# A minibinder on the strand and helix of a VRR-NUC domain

The binder covers a surface of a VRR-NUC domain-containing protein where an exposed β-strand runs beside a helix bearing aromatic side chains. The strand offers backbone hydrogen bonds, the helix offers nonpolar packing, and charged residues line the rim.

Target sequence: MILIGLSDGPYPFGAIELKRQGKSQSSPVSKEQKDFLKRVRGRGGFAAVAYGNEQFKLAWLDMLGIEHE

Starting binder, 90 residues: MIDLREERLREAGFKVERRDDGSLLVDAVEGFSFEVRVEDDLIVVLQYPPGQRPQAVIRVDESDGGEEAVDDAVDAIKEANRLTRAALAQ

Predicted starting complex, target first:
């Protein structure tokens, strides 16, 4: 099966846990979230936590293997 | 009785269809789509390439739900759609 997205990227699928900007101390990554992300990575997927839209954008680009900076 | 998810997505310029199970189907660039669901007080967004199973899931982790979680989900959809469009333009 071919997963069609933006290109022949490094990951067949990805998951991003999105949290509000500035809440890293008040909304830490839970054990359930860590376990979920670990399972995604264990299946060869991309997994990240993003606080706010800028981190989300960077995570999305990393997921697709697109160079940014 | 207003569904804020649907309202905010339409305000952002998306064509939205509400399905019988309460999920939303959002038309996106170049035949991509988003599916928006609520599961266990999370907003779950799946991105589908044309005619394929999802390539990405976004989970909006807002414990009390409400307007803030909806706004975060809509912002993520807009950004993912923008980045998808930019990549396809290459």
């Amino acid at each position: 099966m071919i997963l069609i997205g933006l290109s022949d990227g490094p990951y067949p699928f990805g998951a991003i846990e999105l949290k509000r900007q500035g809440k890293s101390q008040s909304s830490p990554v839970s054990k359930e979230q860590k376990d979920f992300l670990k399972r995604v990575r264990g299946r060869g997927g991309f997994a990240a936590v993003a606080y706010g839209n800028e981190q989300f954008k960077l995570a999305w680009l990393d997921m697709l293997g697109i160079e940014h900076e | 009785m207003i569904d804020l998810r649907e309202e905010r997505l339409r305000e952002a310029g998306f064509k939205v269809e509400r399905r019988d199970d309460g999920s939303l189907l959002v038309d996106a660039v170049e035949g991509f789509s988003f599916e928006v669901r609520v599961e266990d007080d999370l907003i779950v967004v799946l991105q589908y390439p044309p005619g394929q199973r999802p390539q990405a899931v976004i989970r909006v982790d807002e414990s009390d739900g409400g307007e803030e979680a909806v706004d975060d989900a809509v912002d993520a959809i807009k950004e993912a759609n923008r980045l998808t469009r930019a990549a396809l333009a290459q």

The binder's fifth strand pairs with target G14 to L18, while its second helix lies across target F56, K57 and W60. All structures and binding outcomes here are computed estimates, and none has been measured. Each round edits the working design, the best so far, which is replaced only by a predicted improvement.

## Round 1: V38A/V57I

Binder V38, in the third strand, makes no lasting contact with the target. Binder V57 forms backbone hydrogen bonds with target G14 and I16 and rests on A15. The predicted change in binding is an increase, and both edits enter the working design.

I57 keeps the same contacts, and A38 stays off the interface. Isoleucine may add nonpolar surface while retaining the β-branching that suits a strand, but neither edit is tested alone.

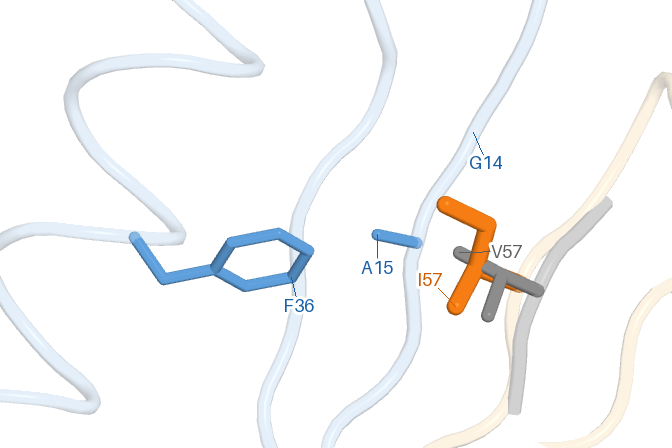
V57I near target G14, A15 and F36, with the old side chain gray, the new one orange and target residues blue. The close-ups each come from a single predicted structure, whose polar contacts are dashed; some don't hold up in repeat predictions, and the text doesn't count them.

## Round 2: Q55N/R59I

Both positions lie on the pairing strand. Binder Q55 touches target G5 and L6 and hydrogen-bonds to the backbones of L6 and G14. Binder R59 pairs with target I16 and L18, leans on E17 and F36, and forms salt bridges with E17 and E32. The edited binder is a weaker predicted hit than the working design.

Backbone pairing survives, but N55 leaves target G5 and L6, and I59 cannot form salt bridges. Binder D61 now sits near the like charge of target E17, so losing the arginine plausibly leaves an acidic patch unbalanced.

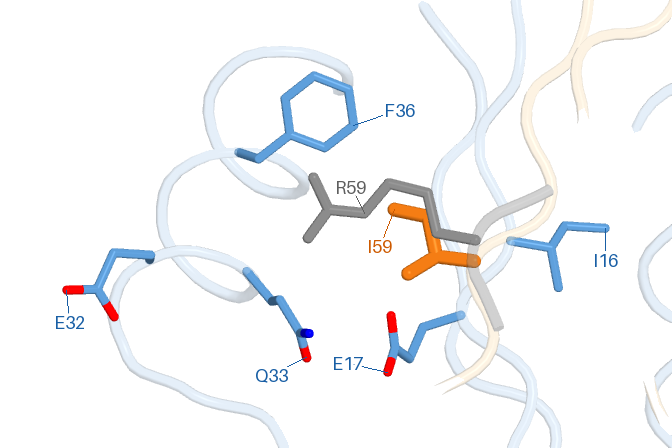
R59I with target I16, E17, E32, Q33 and F36.

## Round 3: F32K/Q55A

Binder F32, in the third strand, grazes target I4, while binder Q55 reaches target G5 and L6. With these edits, the binder is expected to bind much less tightly.

K32 brushes target L6, and A55 keeps only its backbone bond to G14. Asparagine gave up the same contacts at 55 with a smaller penalty, so trading the ring at 32 for a charge may contribute.

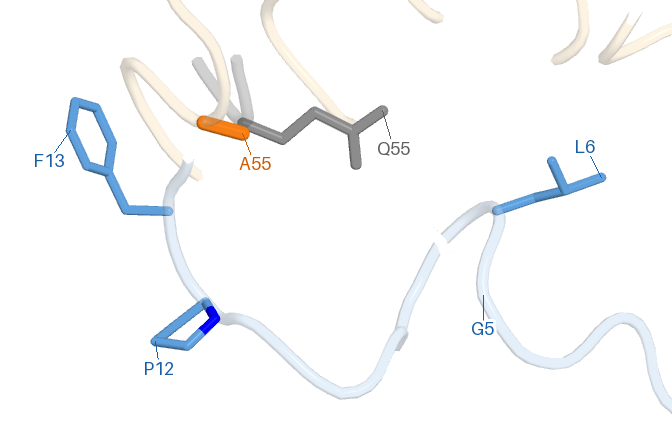
Q55A beside target G5, L6, P12 and F13.

## Round 4: F32H/Q47S

Binder F32 lies at the fringe near target I4, and binder Q47, in the fourth strand, rests against target W60. The prediction is a large decrease in binding.

H32 still grazes target I4, but S47 scarcely reaches W60, and binder A56 loses that tryptophan too. Poorer coverage of the broad indole ring is a likely cost, though the more polar ring at 32 may share responsibility.

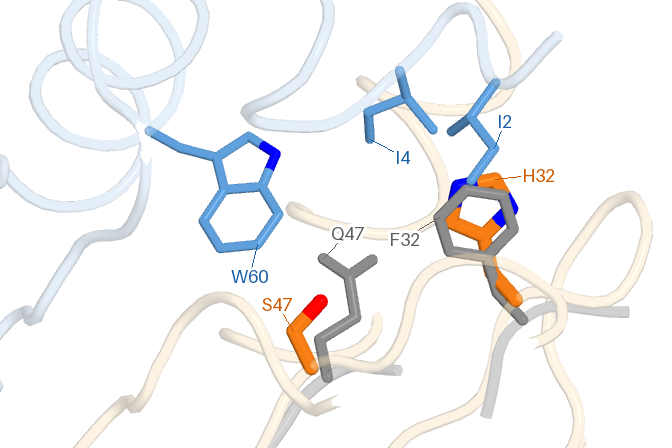
Q47S and F32H with target I2, I4 and W60.

## Round 5: I58L/R82I

Binder I58 projects from the pairing strand onto target F56 and W60. Binder R82, on the second helix, just brushes target K57. This variant is predicted to be a far weaker hit than the working design.

L58 contacts target I16, L18 and F56 but leaves W60, while I82 has no stable contact. Leucine has the volume of isoleucine with a different branch point, so shape may matter here beyond hydrophobicity.

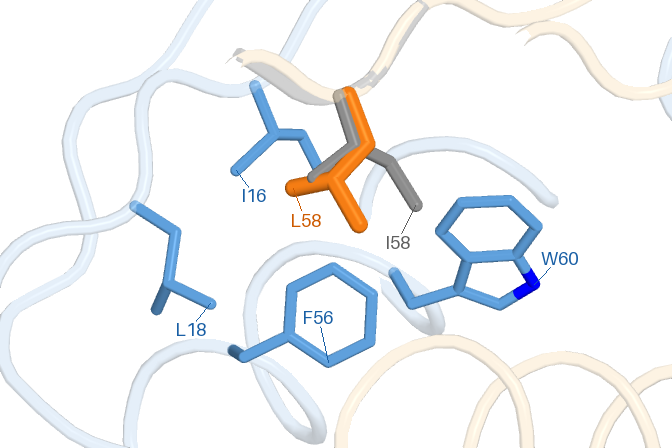
I58L among target I16, L18, F56 and W60.

## Round 6: F32I/I57L

Binder F32 makes glancing contact with target I4, and binder I57 pairs with target G14 and I16 over A15. With this pair, much looser binding is expected.

L57 keeps those contacts and adds target F36, binder T84 gains a hydrogen bond to target W60, and I32 sits clear of the target. The contacts do not explain the loss. Leucine's lower strand preference or the missing ring at 32 could unsettle the binder itself.

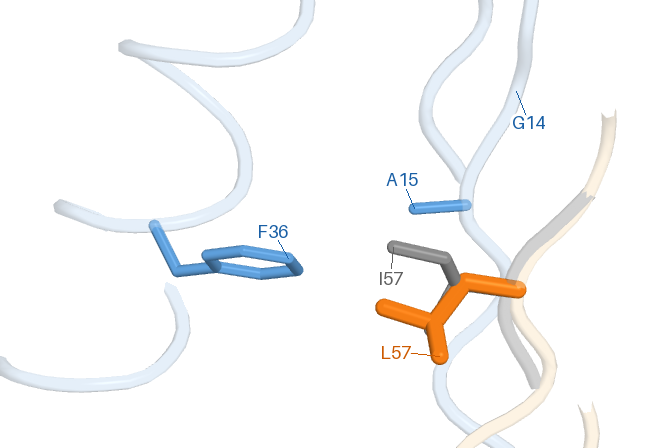
I57L near target G14, A15 and F36.

## Round 7: D72E/A80L

On the second helix, binder D72 forms a salt bridge with target R20, and binder A80 nestles against target F56 and W60. Predicted binding falls sharply.

The complex cannot be modelled reliably, so no new contacts can be assigned. Glutamate preserves the charge, whereas leucine adds considerable bulk against the aromatic rings, making crowding at 80 the likelier cause.

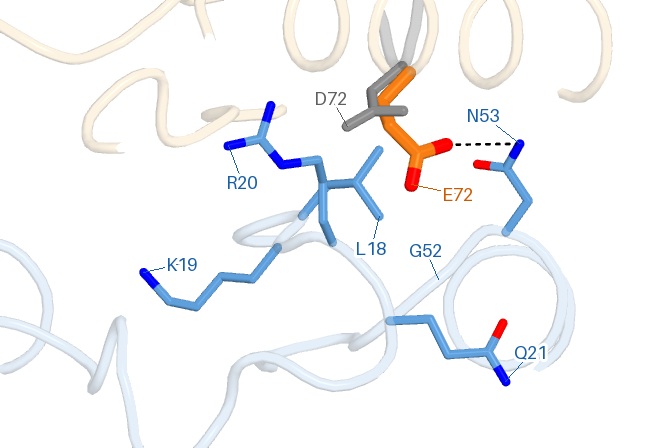
D72E with target L18, K19, R20, Q21, G52 and N53.

## Round 8: R59S/D75P

Binder R59 bridges to target E17 and E32 and lies against F36. Binder D75, within the second helix, lightly touches target N53. The result is a much weaker predicted hit than the working design.

S59 retains only backbone pairing, binder D61 again approaches target E17, and binder Q55 loses its bond to target L6. P75 still brushes target N53, but proline lacks the amide hydrogen a helix needs and probably compounds the damage.

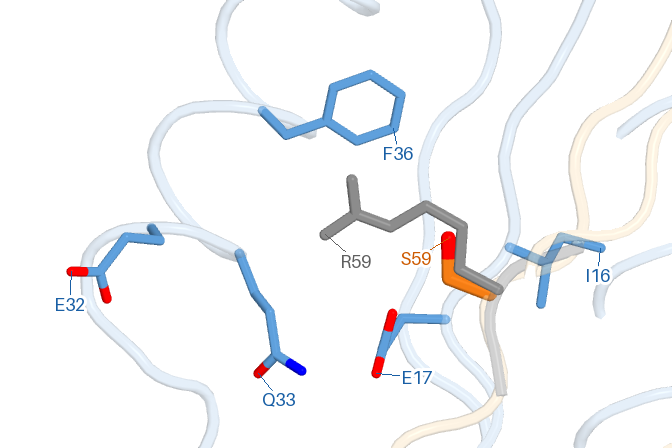
R59S with target I16, E17, E32, Q33 and F36.

## Round 9: V60L/D61N

At the end of the pairing strand, binder V60 rests on target L18 and binder D61 forms a salt bridge with target K19. With these edits, the binder is expected to bind less tightly.

L60 stays on target L18, which neutral N61 only grazes. The lost bridge is a plausible cause, even though binder E68 gains one with target R20.

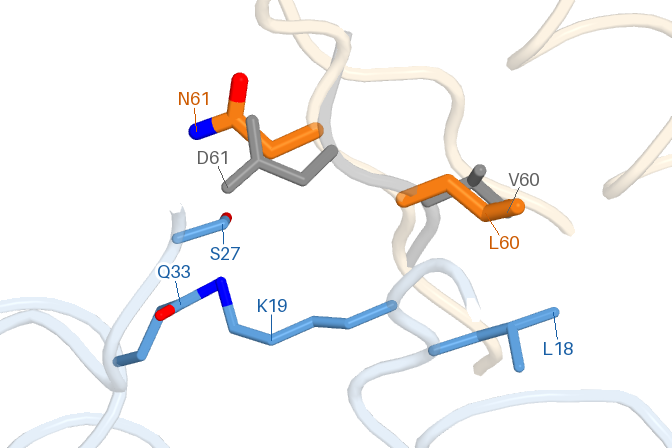
D61N and V60L near target L18, K19, S27 and Q33.

## Round 10: A80N/R82E

Binder A80 sits against target F56 and W60, and binder R82 skims target K57. The computed change in binding is a large decrease.

No dependable binding arrangement emerges. Glutamate might be expected to suit the nearby lysine, so suspicion falls on putting a larger, polar amide against the aromatic rings.

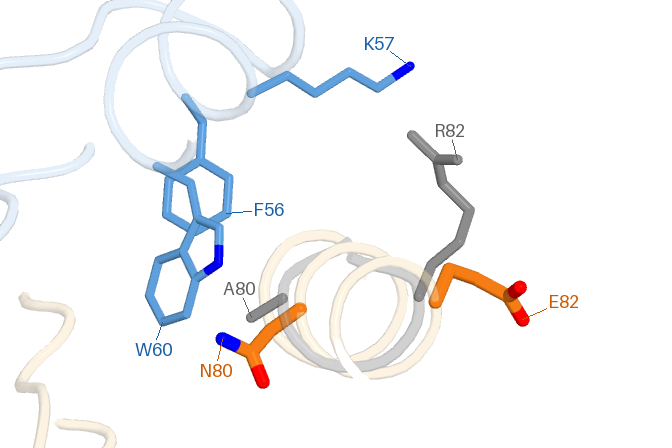
A80N and R82E beside target F56, K57 and W60.

## Round 11: A76E/L88G

Binder A76 lies against target F56, and binder L88, near the end of the same helix, touches target I4. As modelled, this is a far weaker hit than the working design.

The binder's placement becomes too uncertain to read contacts. Glutamate could force bulk and charge against target F56, while glycine removes a nonpolar side chain and may fray the helix.

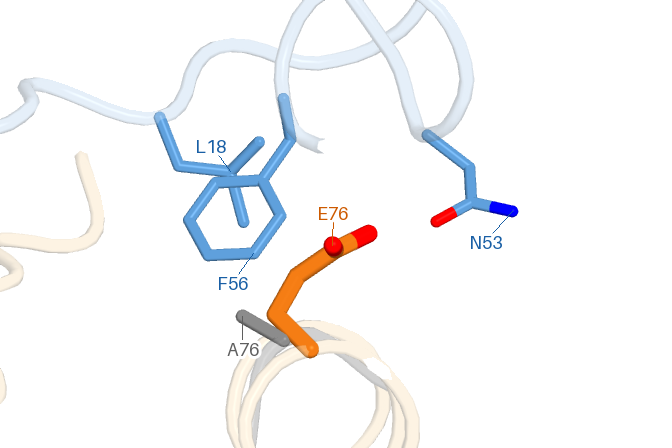
A76E with target L18, N53 and F56.

## Round 12: D72V/E79D

Binder D72 pairs its charge with target R20, and binder E79 lies along target F56 and K57. With both edits, the binder is expected to bind about as tightly, so the working design stands.

D79 keeps the same partners. V72 trades the salt bridge for contact with target L18, which binder I58 also gains, and binder E68 bridges to target R20 instead. These substitutes may offset the loss.

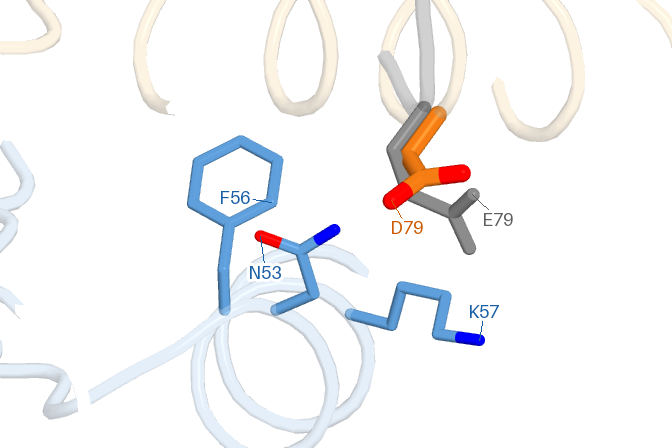
E79D beside target N53, F56 and K57.

## Round 13: A80K/L83I

Binder A80 faces target F56 and W60, and binder L83, a turn along the helix, covers target K57 and W60. The predicted effect on binding is a steep decrease.

Again the model finds no trustworthy placement. Leucine, asparagine and lysine at 80 have all accompanied this result, suggesting a size limit, although each came with another edit. β-branched I83 may also suit the helix poorly.

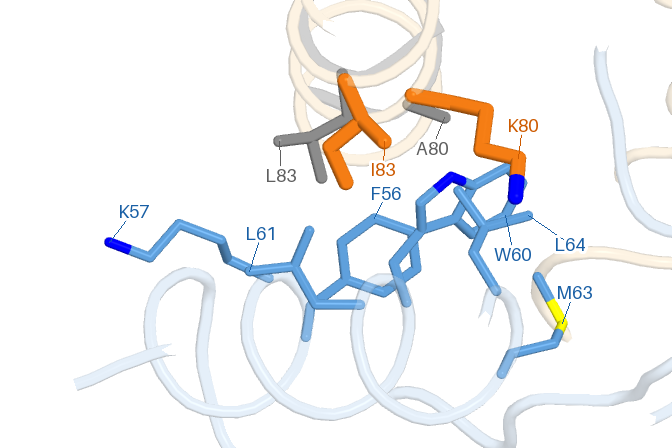
L83I and A80K, with the variant laid onto the earlier design's pose, near target F56, K57, W60, L61, M63 and L64.

## Round 14: Q55N/D75A

Binder Q55 contacts target G5, L6 and G14, while binder D75 grazes target N53. This binder is a predicted hit comparable to the working design, which is retained.

N55 keeps only the backbone bond to target G14, and A75 remains marginal. Binder I57 and I58 gain contact with target F36 and L18, respectively. Since Q55N is tolerated here, R59I becomes the likelier culprit in round 2.

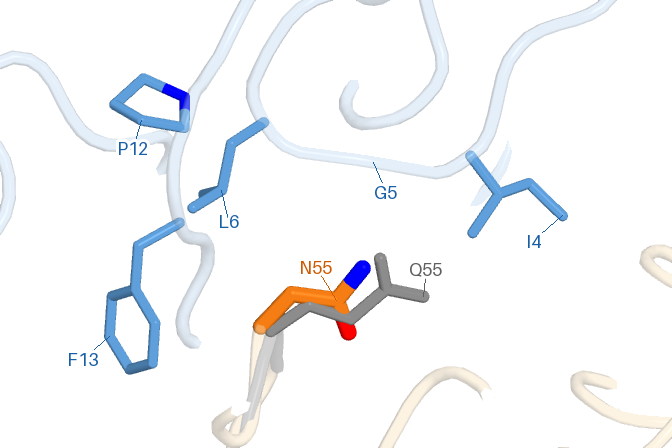
Q55N with target I4, G5, L6, P12 and F13.

## Round 15: F32Y/E79A

Binder F32 brushes target I4, and binder E79 rests on target F56 and K57. With these edits, the binder is expected to bind more tightly, and both join the working design.

Y32 has no persistent target contact, and A79 keeps both partners, so the contacts leave the gain unexplained. Alanine favors helices and removes a charge beside target F56, while tyrosine preserves the six-membered ring. Either edit could be responsible.

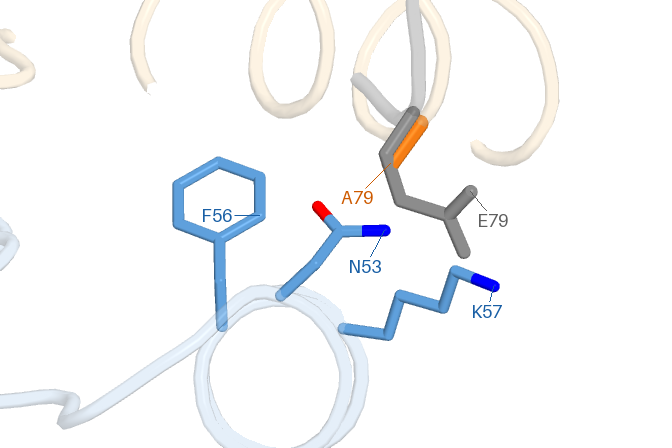
E79A beside target N53, F56 and K57.

## Round 16: R59N/L88T

In the updated design, binder R59 lies against target E17 and F36 and bridges to E17, while binder L88 has no regular target contact. The predicted change in binding is a decrease.

N59 keeps the backbone pairing and hydrogen-bonds to target E17 but loses F36, and T88 stays off the target. A short neutral amide apparently cannot replace arginine's charge and reach.

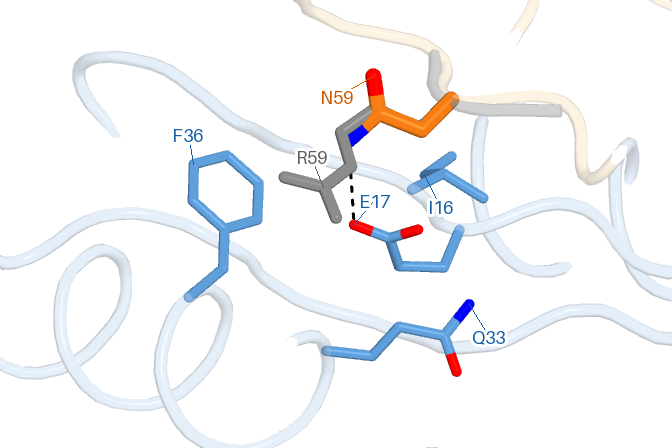
R59N with target I16, E17, Q33 and F36.

## What this target wants from a binder

The best design carries V38A/V57I from round 1 and F32Y/E79A from round 15. It is predicted to bind far better than the start, with a confidently modelled interface.

Final binder: MIDLREERLREAGFKVERRDDGSLLVDAVEGYSFEVRAEDDLIVVLQYPPGQRPQAIIRVDESDGGEEAVDDAVDAIKAANRLTRAALAQ

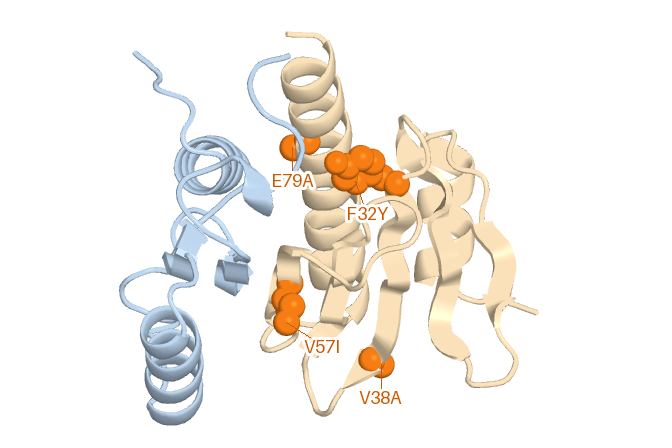
The whole final complex, with the target pale blue, the binder pale orange and side chains that differ from the start as orange spheres.

Because edits came in pairs, individual preferences remain inferences. The predictions favor a binder strand, positions 55 to 61, paired with target G14, I16 and L18. It carries β-branched isoleucines at 57 and 58, arginine at 59 for target E17 and F36, and aspartate at 61 for target K19.

Against target F56, K57 and W60, they favor small alanines at binder 76, 79 and 80, flanked by L83 and Q47. Phenylalanine or tyrosine is preferred at binder 32, despite little direct contact. Binder 55 and 72 allow some variation, the latter perhaps because binder E68 can also serve target R20.

The changes to avoid are bulk or charge at binder 76 and 80, leucine at 57 or 58, loss of the charges at 59 and 61, and proline or glycine in the second helix.